Biochemist: What surface does this minibinder cover on its target, a CdiI immunity protein domain-containing protein from Streptomyces?

The target sequence is: MRRGGDYEHAETPRTDWEWGKQFPELQTLLGGYFHQDFSRFYASHREALDDFLDANGSETIDEASKEIGSFLTSVEDDSELEQAAQILGLQVYPPENVPLRRWLRDILGILQHQRP

The 91-residue starting design is: SSFLEDILEIIREIAEKNLKDPKKRFRVEFDLSVAENYIADPEGFPEEPNIFKKLLKIVRNIKKASGVLSPEESEAFEEIKEEVEEVIESQ

Structural biologist: It covers a mostly helical patch running from target W17 and K21, past Q27, T28, G31, G32 and Y33, to H35, F41 and Y42. The binder's second helix lies along this patch, while its third helix reaches the target's acidic E25 and E63. Every structure we discuss, and every gain, loss or lack of change, is estimated by computation rather than measured. Each variant is compared with the working design, the best so far, which is initially the starting sequence.

Biochemist: What does the binder substitution N61R do?

Structural biologist: Computed binding goes down. N61, in the third helix, has no steady contact with the target, so no lost contact explains this. With the longer, positively charged arginine, the binder cannot be placed with confidence.

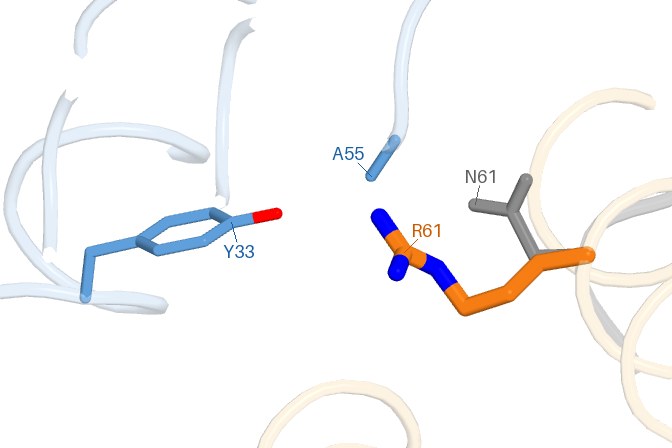
N61R overlaid on the earlier pose near target Y33 and A55, with the old side chain gray, the new one orange and target residues blue. Each close-up shows one of several predicted models, with close polar atoms joined by dashes; the text goes by what most predictions agree on, which may be fewer bonds.

Biochemist: How about F26L, in the second helix?

Structural biologist: It is predicted to diminish binding sharply. Binder F26 rests against target H35 and F41, and the leucine variant has no reliable pose. Leucine is still hydrophobic, which suggests that these target rings favor a broad, flat aromatic partner.

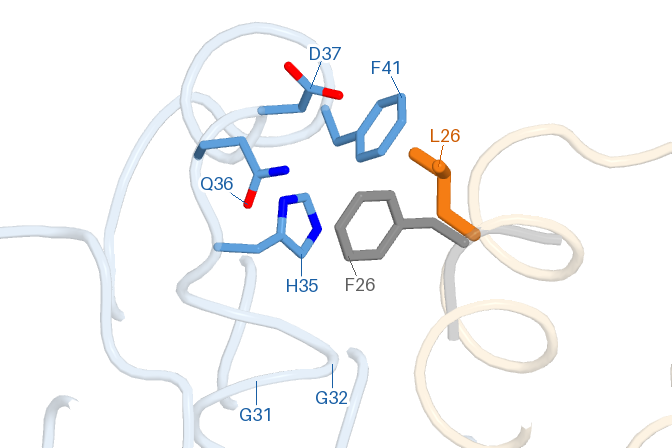
F26L overlaid on the earlier pose, with target H35, D37 and F41.

Biochemist: And F30M, one turn along?

Structural biologist: The modelled interaction gets weaker. Binder F30 lies against target Q27 and G31, where glycine leaves the backbone exposed. Flexible methionine may fit that surface less well, although its placement is uncertain.

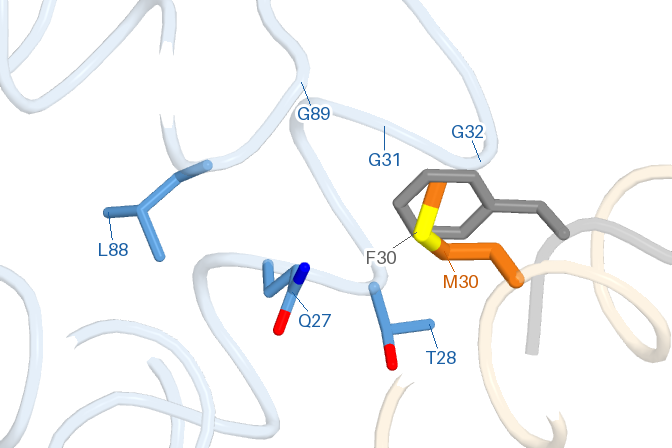
F30M with target Q27, T28, G31 and G32.

Biochemist: What happens with F30L?

Structural biologist: Computed binding drops a long way, and no dependable pose emerges. Leucine branches close to the backbone and may sit awkwardly where the ring meets target Q27 and G31. Together with methionine, it suggests that hydrophobicity alone is not enough here.

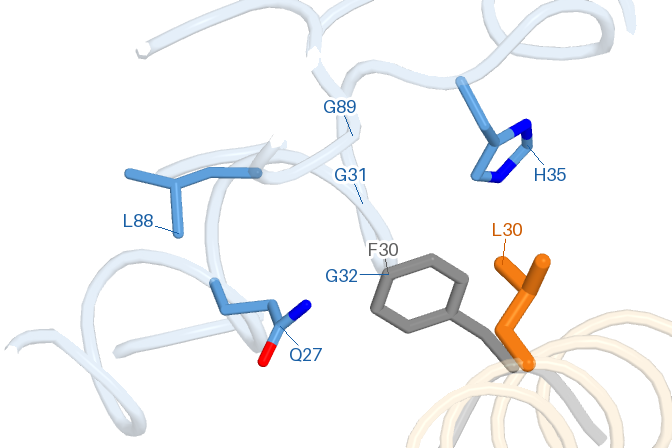
F30L overlaid on the earlier pose, with target Q27, G31 and G32.

Biochemist: What about K23M, earlier in that helix?

Structural biologist: The modelled interaction becomes much weaker. Binder K23 lies against target F41 and Y42. Methionine keeps a long nonpolar chain but lacks the charge, so the amino group may matter, perhaps because target E47 and D51 are nearby. The variant's pose is too uncertain to confirm that.

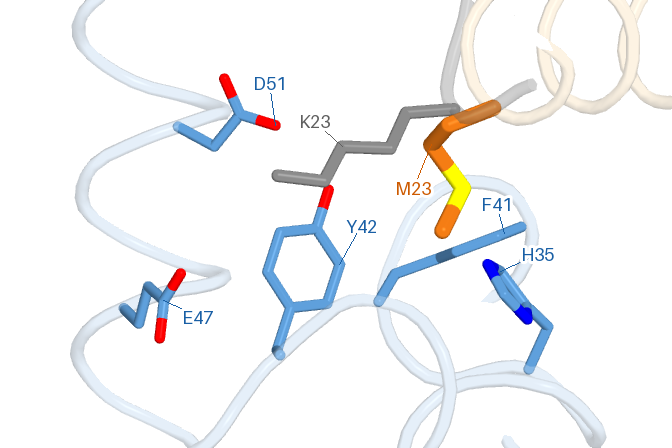
K23M overlaid on the earlier pose, with target F41, Y42, E47 and D51.

Biochemist: How does K57L fare in the third helix?

Structural biologist: It is predicted to diminish binding. Binder K57 forms salt bridges with target E25 and E63 and a hydrogen bond to T60. Leucine can supply neither kind of interaction, a plausible cause of the decline, though its own contacts are unresolved.

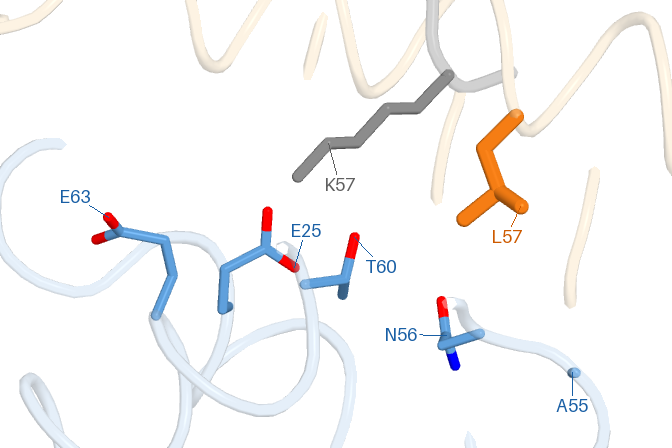
K57L with target E25, T60 and E63.

Biochemist: Back in the second helix, what does V34T do?

Structural biologist: Computed binding falls steeply. Binder V34 nestles against target Q27, whereas the threonine variant has no clear docking position. The side chains are similar in size, so the likely cost is putting a hydroxyl, which prefers water or a bonding partner, in place of a methyl group.

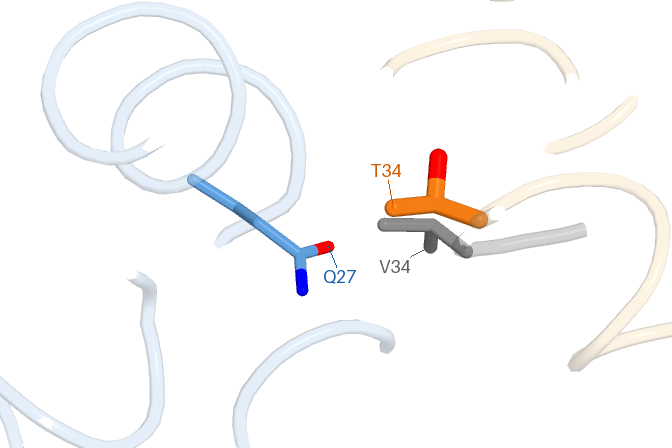
V34T with target Q27.

Biochemist: And K54N?

Structural biologist: The modelled interaction weakens. From the third helix, binder K54 donates a hydrogen bond to target T28. Asparagine can also donate but may be too short to reach, an inference I cannot check without a trustworthy pose.

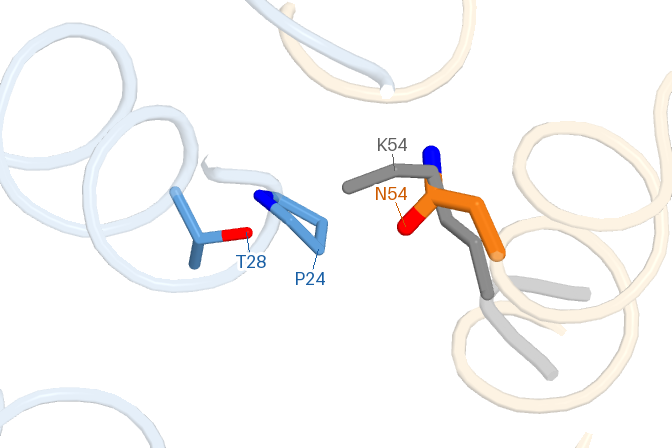
K54N with target P24 and T28.

Biochemist: What about E48P, in the loop between those helices?

Structural biologist: Computed binding goes down. Binder E48 touches target K21 and forms a salt bridge with it, while proline makes no lasting contact. Hydrogen bonds from binder N50 to the target K21 backbone and from binder K57 to target T60 also disappear. K57 gains one to target N56, apparently too little to compensate.

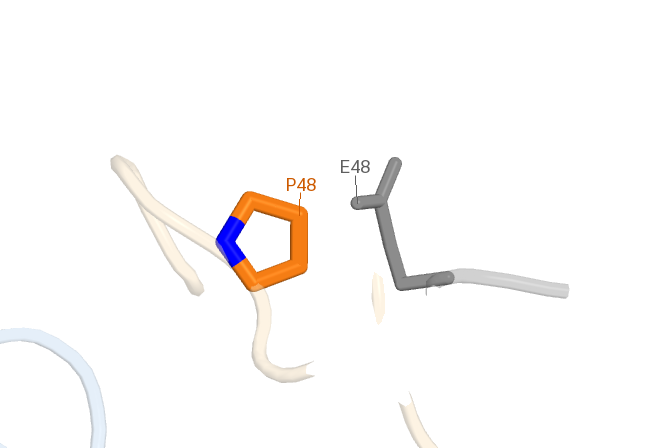
E48P with the old binder overlaid on the new pose and no target residue close enough to draw.

Biochemist: What comes of K23Y?

Structural biologist: It is predicted to diminish binding greatly. A ring might seem suited to target F41 and Y42, which the lysine touches, but the binder finds no convincing placement. Both tyrosine and methionine remove the positive charge, strengthening the suspicion that it matters.

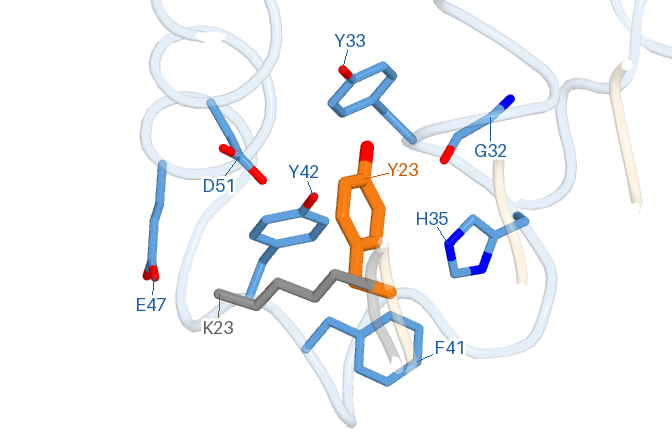
K23Y overlaid on the earlier pose, with target F41, Y42, E47 and D51.

Biochemist: And K57Y?

Structural biologist: The modelled interaction gets far weaker, and the pose is uncertain. Like leucine, tyrosine cannot replace the salt bridges to target E25 and E63. Its bulk may add a penalty, but the contacts do not explain the larger loss.

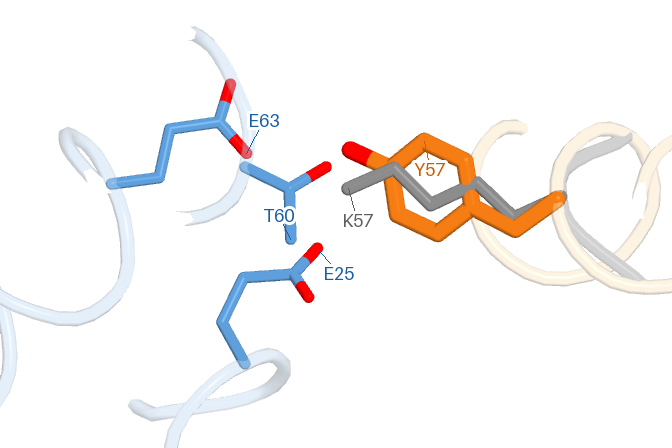
K57Y overlaid on the earlier pose, with target E25, T60 and E63.

Biochemist: What does A65S do?

Structural biologist: Computed binding stays about the same. Neither alanine nor serine at this third-helix position steadily touches the target, so the added hydroxyl seems to matter little. The starting sequence remains the working design.

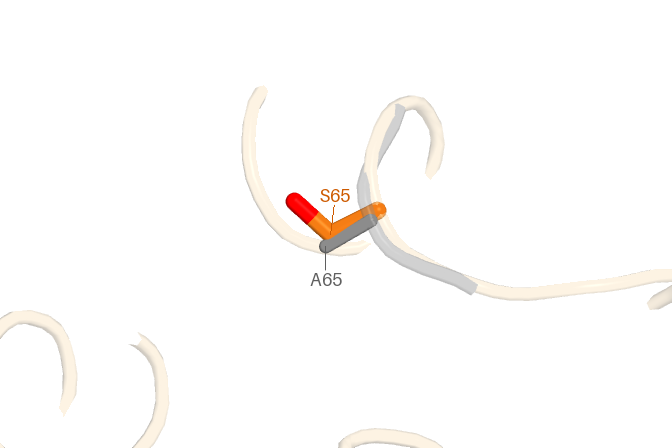
A65S, with no target residue close enough to draw.

Biochemist: How about R27L, in the second helix?

Structural biologist: It is predicted to boost binding, and it enters the working design. Binder R27 lies against target G32 and Y33, hydrogen-bonds to Y33 and Y42, and forms a salt bridge with D51. Leucine keeps only the packing against Y33. Elsewhere, binder F26 gains contact with target G32, and binder K57 loses its hydrogen bond to target T60.

Arginine's polar bonds may not repay the cost of removing water from its charge and fixing its long chain in place. Leucine could cover the target's aromatic ring more cheaply.

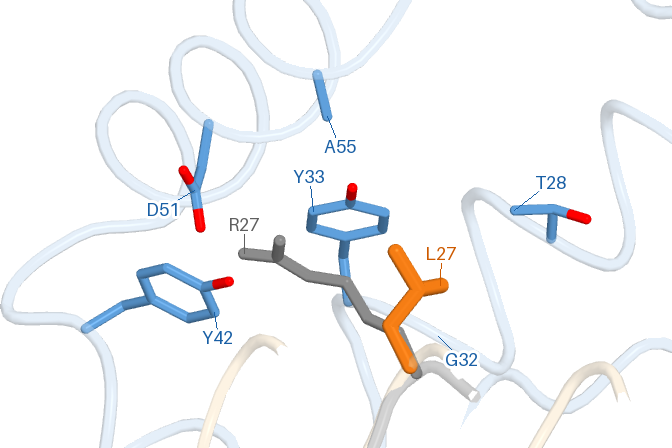
R27L with target G32, Y33, Y42 and D51.

Biochemist: On that background, what does F30N do?

Structural biologist: Computed binding goes up a great deal. In the working design, binder F30 lies against target Q27, G31 and G32. Asparagine still touches the glycines and forms a hydrogen bond to the backbone of Q27. A compact amide may suit this exposed backbone in a way that phenylalanine, methionine and leucine cannot, although the last two are assessed only without R27L.

The binder also shifts. Its P22 meets target R40, its K23 forms a salt bridge with target D51, and its F26 trades target G32 for D37. Binder Y38 loses its contact with target W17 and a hydrogen bond to the backbone of target G20. The gain may therefore owe something to the whole rearrangement. The working design now carries R27L+F30N.

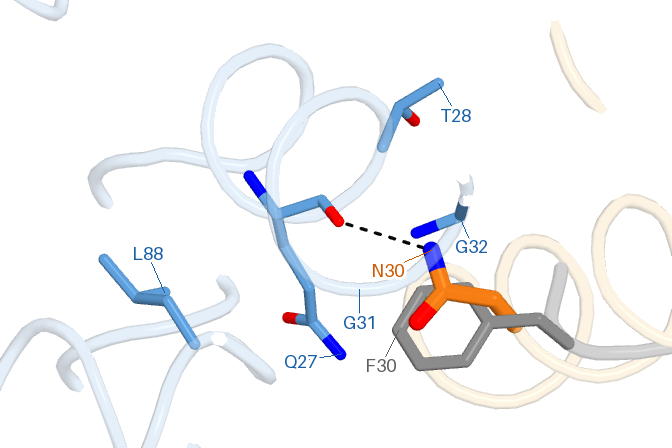
F30N with target Q27, T28, G31 and G32.

Biochemist: What happens with F26Y?

Structural biologist: The modelled interaction is essentially unchanged. Tyrosine preserves the ring's contacts with target H35, D37 and F41 and adds a hydrogen bond to D37. That bond may merely replace bonds to water. The working design keeps F26.

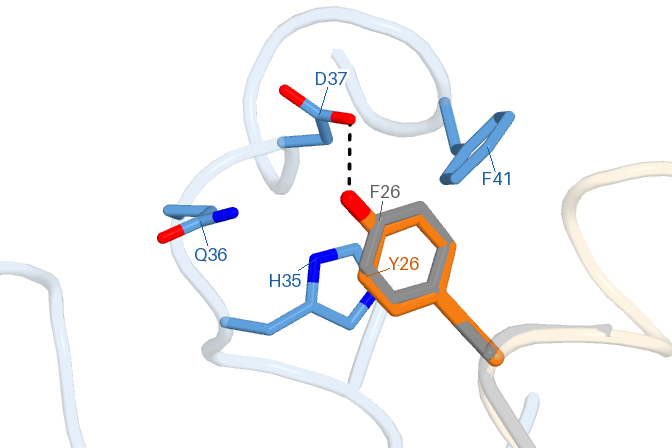
F26Y with target H35, Q36, D37 and F41.

Biochemist: And Y38N, toward the end of the second helix?

Structural biologist: Computed binding declines. Binder Y38 now leans on target K21, which the shorter asparagine only grazes. Binder S33 gains a hydrogen bond to target Q27, but binder D31 loses its bond to target T28. The ring probably provides useful cover for the lysine's hydrocarbon stem, and Y38 stays.

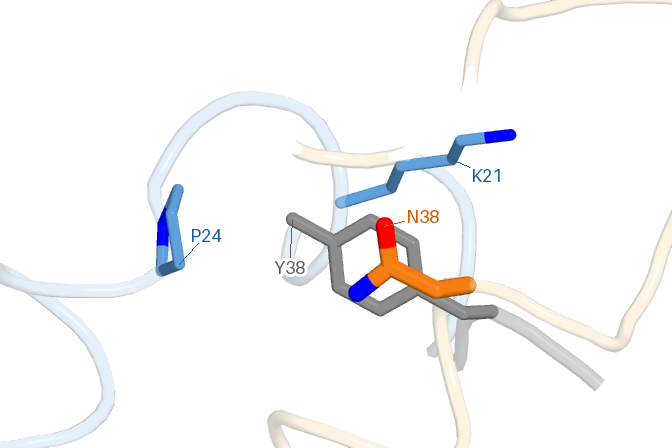
Y38N with target K21 and P24.

Biochemist: What about F26V?

Structural biologist: It is predicted to diminish binding severely, leaving no credible pose. Valine is probably too small to span target H35, D37 and F41 as phenylalanine does. With leucine also costly and tyrosine tolerated, this position appears to need an aromatic ring.

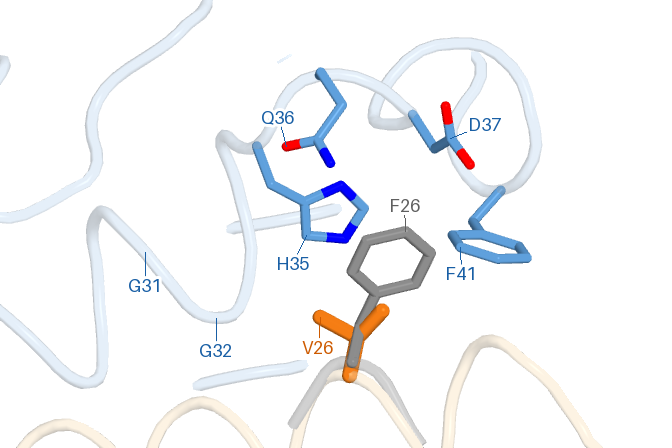
F26V overlaid on the earlier pose, with target H35, D37 and F41.

Biochemist: Which design comes out best overall?

Structural biologist: The one carrying R27L+F30N. Its computed binding is far stronger than that of the starting design, and its interface is predicted with confidence.

Its sequence is: SSFLEDILEIIREIAEKNLKDPKKRFLVENDLSVAENYIADPEGFPEEPNIFKKLLKIVRNIKKASGVLSPEESEAFEEIKEEVEEVIESQ

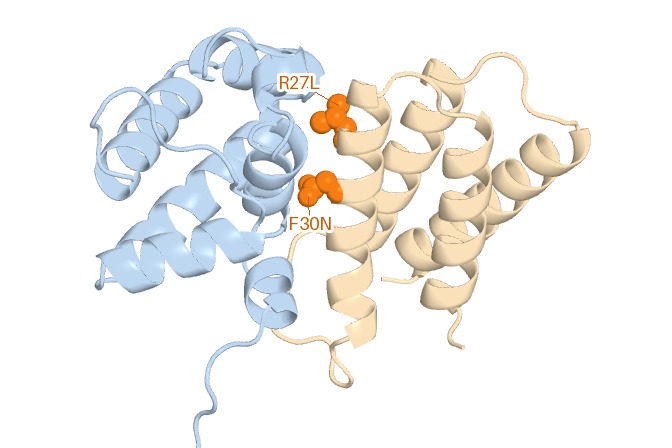
The whole final complex, with the target pale blue, the binder pale orange and the R27L+F30N side chains as orange spheres.

Biochemist: So what does this target want from a binder?

Structural biologist: The predictions favor an interface carried by the binder's second helix. They favor lysine at 23 beside target F41, Y42 and D51, and phenylalanine or tyrosine at 26 against target H35, D37 and F41. Leucine at 27 covers target G32 and Y33, while a small amide at 30 bonds to the target Q27 backbone. Farther along, they prefer nonpolar valine at 34 against target P24 and Q27, and tyrosine at 38 against target K21.

Around that core, they favor keeping binder E48 beside target K21, along with the long, positive side chains of the third helix. In the final model, binder K54 reaches target E25 and T28, and binder K57 bonds to target N56.

They disfavor uncharged replacements for the lysines at binder positions 23, 54 and 57, aliphatic side chains at 26 or 30, threonine at 34, asparagine at 38, proline at 48 and arginine at 61. Extra polar bonds do not reliably raise computed binding, and the predictions seem to reward them where the side chain also fits the surface beneath it.